Substitutions in a minibinder against an arginine repressor

An isoleucine on a beta strand sits at the heart of this site, offering a hydrophobic surface to both binder helices. The target is an arginine repressor from Acidobacteriota, possibly just one domain, and the binder has 66 residues.

Target: MSKRLRHFTLQKLVREKTIRTQEALAAELAKKGIETTQVTLSRDLRELAIVKTSEGYQERAAVVRTSTSLSNLTHVLHEFLRESRVAQNLVVLKTNPGSANAVALALDTANLPEIVGTIAGDDTIFIAASDLPSAHQLEQKLANL

Starting binder: SPSSKMSKEQFEFAKRQARKLLESALRRAARRASGGGSPSRSRRRRARIRRRFRRFMARLEEYRRN

Predicted structure:
Amino acid sequence: MSKRLRHFTLQKLVREKTIRTQEALAAELAKKGIETTQVTLSRDLRELAIVKTSEGYQERAAVVRTSTSLSNLTHVLHEFLRESRVAQNLVVLKTNPGSANAVALALDTANLPEIVGTIAGDDTIFIAASDLPSAHQLEQKLANL
Amino acid sequence: SPSSKMSKEQFEFAKRQARKLLESALRRAARRASGGGSPSRSRRRRARIRRRFRRFMARLEEYRRN
Repeated sequence: MSKRLRHFTLQKLVREKTIRTQEALAAELAKKGIETTQVTLSRDLRELAIVKTSEGYQERAAVVRTSTSLSNLTHVLHEFLRESRVAQNLVVLKTNPGSANAVALALDTANLPEIVGTIAGDDTIFIAASDLPSAHQLEQKLANL
Repeated sequence: SPSSKMSKEQFEFAKRQARKLLESALRRAARRASGGGSPSRSRRRRARIRRRFRRFMARLEEYRRN
């Protein structure tokens, strides 16, 4: 089996799925017709700079991009966010007048998995979550940045 | 990660609130233009608000479908 095909498949799997063990990675590869050994898989992960995080296997570059985006979001929220609250599955953010768009752009760039969608007016942002518990978790996450 | 699908009730709620926000934001943008603001900046702001609304609605539909 081509090393390039195996590497491409590994990168796609970690981008698209939460996979927490090497055994699960091997199983996903096997579903795609790619057999591998634990030794080969371990070497592939090192060569591709794929690291194990609390969210499963991820490319190191993607982890770094997320950290930079979160730092920017933190600064923008500290500067412009006035208040937040939850209404059903929406997180409602109030900003300084005229600032909602800047905050919403920072939210979009951070690619937070809890966010289904974001809409901004002039001083108000609605963030849609999948349900009420997710909305509360998201509000707490934003408040703790 | 989200652990459950959005219910029909929550989906419709999010859409209703988004429409209200759109209308309010557009009225506010129009009021600023008549109050001496730059017409070109007001047009750009309104266009941005409408683009965000369309994207939001598309994201909700995509999420509900999946």

Every structure and binding effect here is computed, not measured.

That isoleucine is the target's I119, initially contacted by the binder's A18 and L21 from helix 1 and F53 and F56 from helix 2. Nearby are the target's hydrophobic L90, V116 and F126, and polar loops carrying Q88, N89 and S130. Substitutions always refer to the binder, and each step builds on the running best.

Benchmarked against the starting design, S4A+A14G ranks far lower for predicted binding. In the opening loop, A4 still grazes the target's S130 but leaves D131. In helix 1, G14 grazes L90 but leaves N89, and the binder's R28 loses its salt bridge to D122. Glycine may loosen the helix, though the two substitutions cannot be separated.

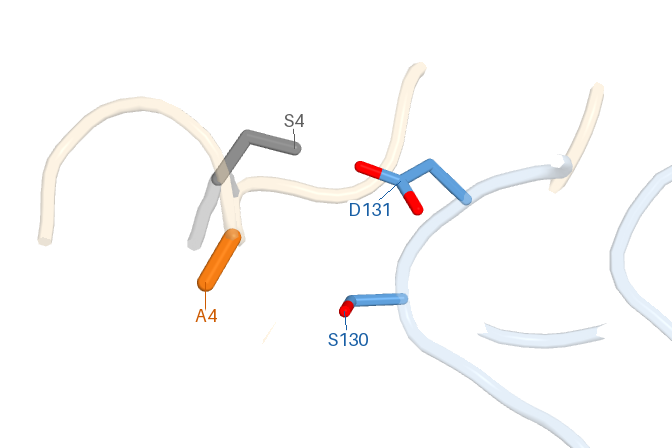
S4A beside the target's S130 and D131, with the old side chain gray, the new one orange and target residues blue. In every panel, a dashed line is a polar contact in that particular model; the text counts only contacts that most of the models share.

The A14Q+F53V change sharply decreases predicted affinity. The model cannot place this variant reliably, so its contacts are unknown. Glutamine may fit poorly where alanine brushed the target's N89 and L90, and valine may be too short to cover I119.

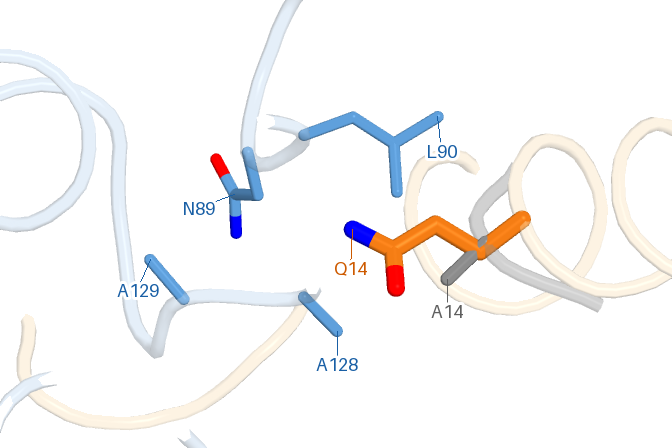
A14Q with the target's N89, L90, A128 and A129.

For Q10N+A18G, the prediction is an improvement. Q10 in helix 1 rested against the target's N89 and D131. The shorter N10 hydrogen bonds to Q88 and the S130 backbone, while its own backbone bonds to N89. The binder's E9 also gains a backbone bond to Q88. G18 only brushes I119 and F126, so the polar network is the likelier cause, though neither substitution is tested alone. Both carry forward.

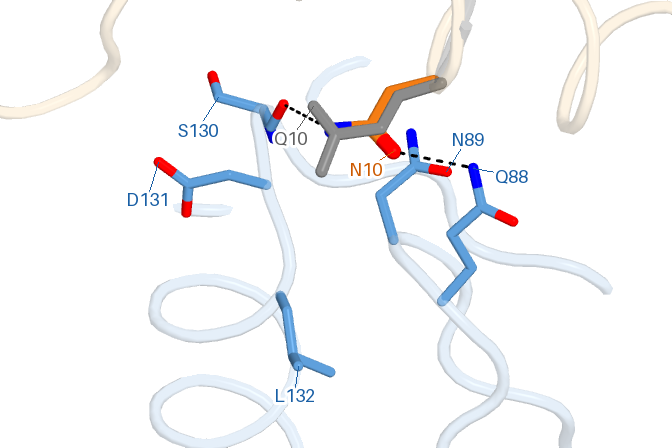
Q10N among the target's Q88, N89, S130 and D131.

Against the new running best, E9F+F53L ranks far lower for predicted binding. F9 lies against the target's Q88 but loses the backbone hydrogen bond, and L53 only skims I119, which phenylalanine covered. Either loss could matter.

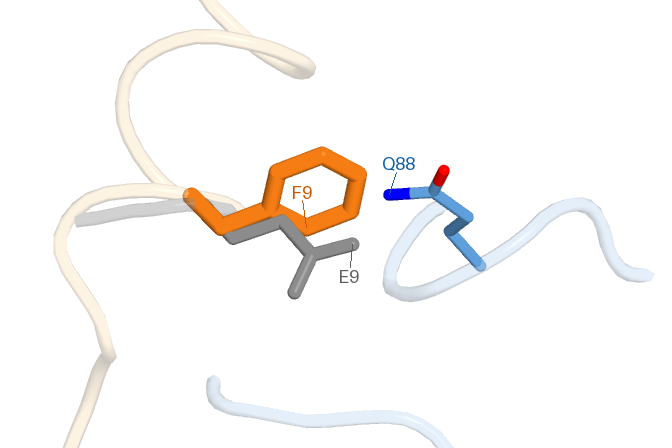
E9F next to the target's Q88.

The S4T+L21V change leaves predicted affinity about the same and is not kept. T4 retains a backbone bond to the target's S130 and adds some packing. V21 holds I119 and F126 but gives up A120, G121 and T124, suggesting that leucine's full reach is dispensable, unless threonine compensates.

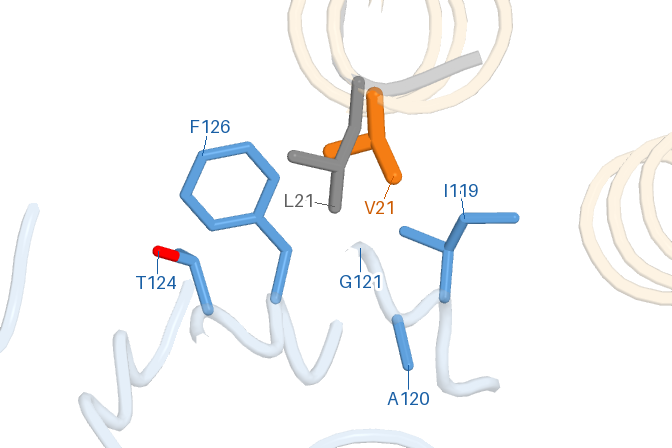
L21V with the target's I119, A120, G121, T124 and F126.

Q17E+L21A comes out as a predicted setback. A21 keeps the same partners valine did, with less hydrophobic bulk. E17, also in helix 1, still lies on the target's L90 and F126, where a charge is probably unwelcome. New salt bridges from the binder's R32 to D122 and R52 to D108 do not rescue it.

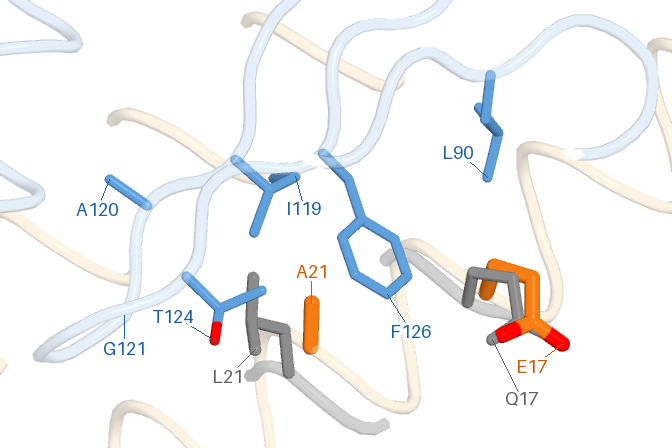
L21A+Q17E with the target's L90, I119, T124 and F126.

Compared with the running best, F13L+L21I ranks far lower for predicted binding. I21 keeps all of leucine's partners, but L13 in helix 1 loses the target's A87, and the binder's E9 and N10 lose their bonds to Q88. My inference is that the F13 ring helps seat this end of the helix, although isoleucine's branching could also contribute.

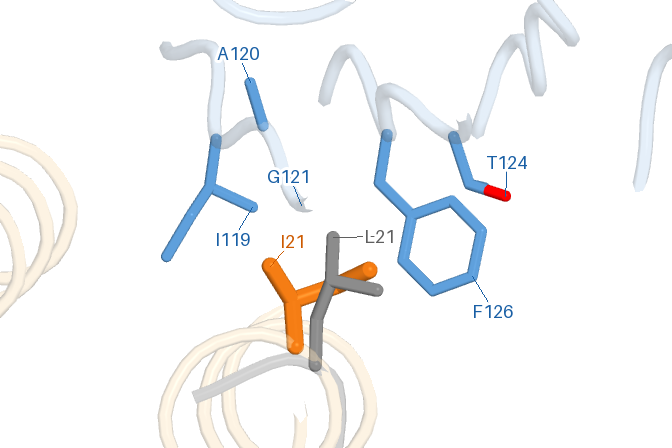
L21I with the target's I119, A120, G121, T124 and F126.

With S1L+E9N, predicted affinity is essentially unchanged, and the running best stands. Neither residue at the binder's tip makes lasting contact. N9 keeps the bond to the target's Q88, which uses the binder's backbone and so need not depend on glutamate.

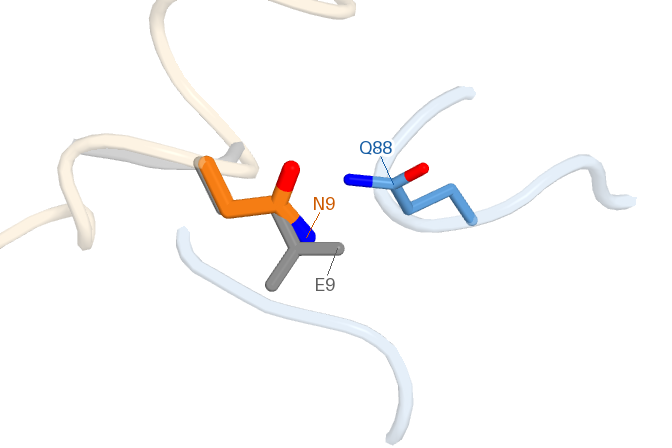
E9N next to the target's Q88.

The computed result for A14I+F53Y is a setback. I14 presses against the target's N89, L90 and A128, which alanine only brushed, and Y53 stays on I119. However, the binder's E9 loses its bond to Q88, and N10 its bonds to N89 and S130. Extra bulk at 14 may displace that network, and the R32 and R52 salt bridges again appear without rescuing the design.

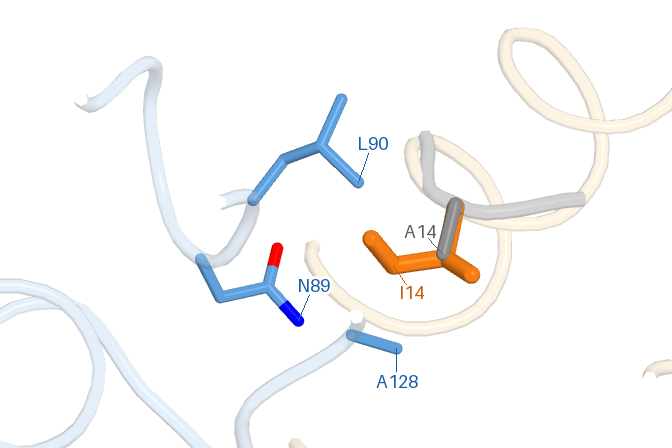
A14I with the target's N89, L90 and A128.

Benchmarked against the running best, E9K+N10I ranks far lower for predicted binding. K9 has no lasting contact, and I10 touches the target's N89 without any of asparagine's hydrogen bonds. A hydrocarbon side chain cannot replace the amide, which plausibly explains much of the drop.

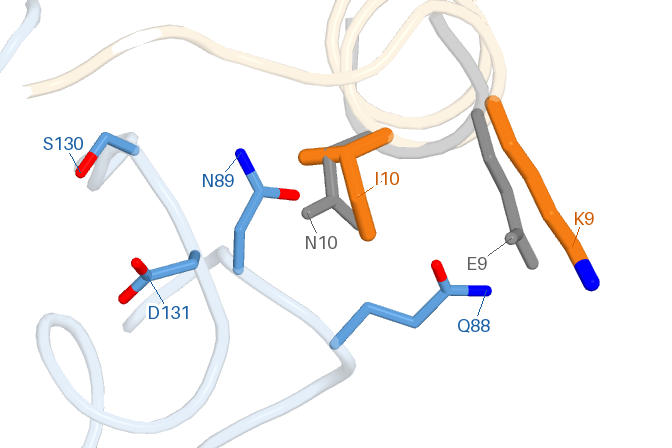
N10I+E9K with the target's Q88, N89, S130 and D131.

The F53Y+F56A change decreases predicted affinity. Y53 still meets the target's I119, but where F56 spanned G117, T118, I119 and A128, alanine reaches only I119. The binder's R59 also loses its hydrogen bond to the V116 backbone. The missing ring is the obvious suspect, though tyrosine appeared in an earlier losing pair too.

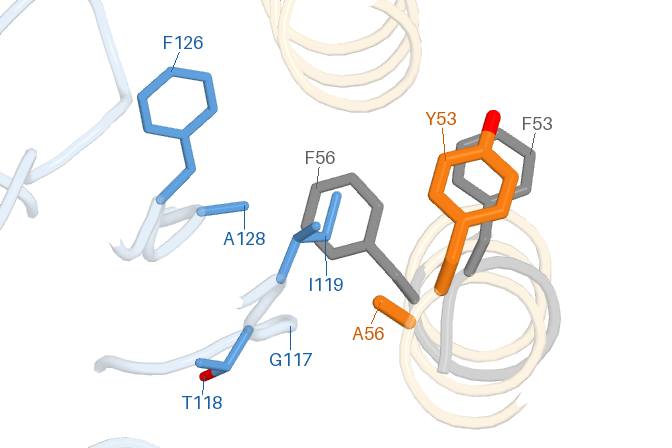
F56A+F53Y with the target's G117, T118, I119 and A128.

N10H+F53N is predicted to be a setback. H10 rests against the target's N89 and D131 much as the original glutamine did, and the bonds from binder positions 9 and 10 vanish. Polarity alone seems insufficient there. N53 still contacts I119, but an amide is a poor match for that hydrocarbon surface.

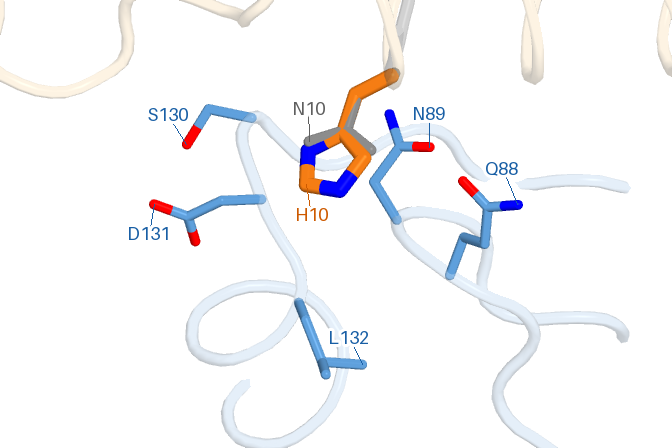
N10H among the target's Q88, N89, S130 and D131.

Next to the running best, S7L+F56N ranks far lower for predicted binding, with no dependable placement on the target. Loop residue S7 only grazed the target's S130, whereas F56 covered a broad patch of strand. Losing that ring seems the likelier problem, but there are no new contacts to check.

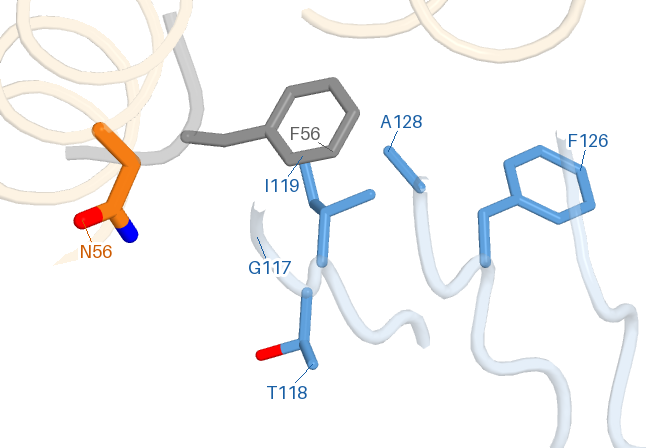
F56N laid onto the earlier design's pose, with the target's G117, T118, I119 and A128.

The R52M+Y63W change makes little difference to predicted affinity and is dropped. In helix 2, R52 skimmed the target's N101, A104 and A120, while M52 settles on I119 and A120. W63 keeps V116 and adds S130. The contacts do not explain why this extra packing brings no gain.

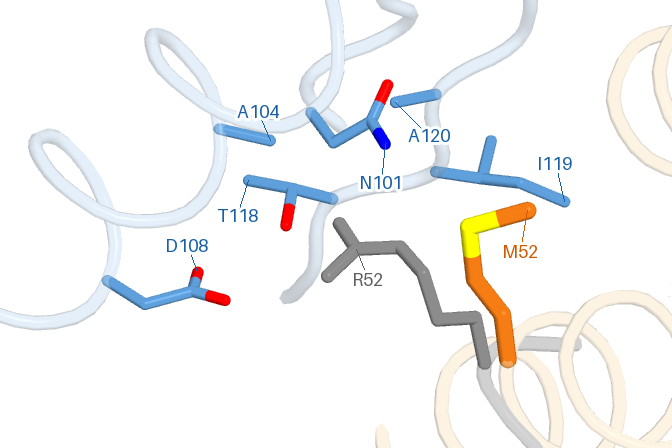
R52M with the target's N101, A104, I119 and A120.

For I49H+Y63R, the prediction is an improvement. Near the end of helix 2, R63 keeps tyrosine's contact with the target's V116 and adds a hydrogen bond to S130. Arginine's long stem and polar tip suit this boundary between hydrophobic and polar surface. H49 brushes A120, where isoleucine had no lasting contact, and the binder's E9 loses its Q88 bond. R63 looks the likelier contributor, but it is not isolated. Both substitutions carry forward.

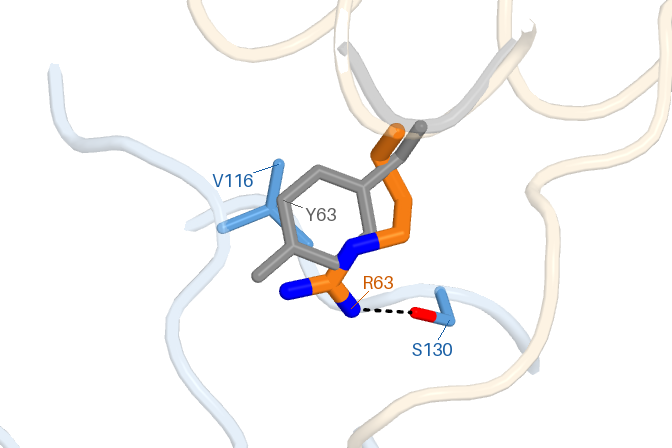
Y63R with the target's V116 and S130.

Against this running best, A14S+R28L ranks far lower for predicted binding, and the model finds no trustworthy arrangement. Serine puts a hydroxyl near the target's L90 and A128, while leucine removes a positive charge from helix 1 beside the acidic D122. Either could be responsible.

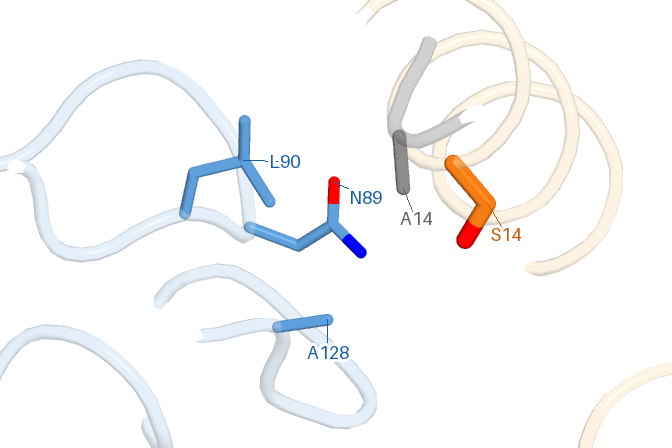
A14S laid onto the earlier design's pose, with the target's N89, L90 and A128.

The overall best carries Q10N+A18G+I49H+Y63R. It ranks far above the start for predicted binding, with a confidently modelled interface.

Final binder: SPSSKMSKENFEFAKRQGRKLLESALRRAARRASGGGSPSRSRRRRARHRRRFRRFMARLEERRRN

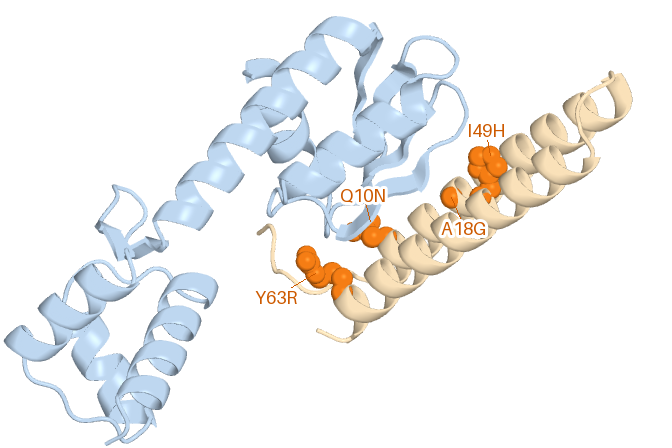
The final complex, with the target pale blue, the binder pale orange and side chains that differ from the start as orange spheres.

The predictions favor a hydrophobic center with well-placed hydrogen bonds around it, with the caution that every substitution came in a pair. In the center, they favor binder phenylalanines at 13 against the target's A87, Q88 and L90, at 53 against I119, and at 56 across G117 to I119 and A128. Position 21 suits leucine or perhaps valine, and position 17 an uncharged glutamine over L90 and F126. At the edges, they favor asparagine at 10 for the Q88, N89 and S130 loops, and arginines at 59 and 63 for the V116 backbone and S130.

The predictions argue against shrinking those aromatic residues, replacing N10 or changing A14, since pairs containing glycine, serine, glutamine or isoleucine at 14 all fared worse. Extra salt bridges and added packing did not by themselves signal stronger predicted binding.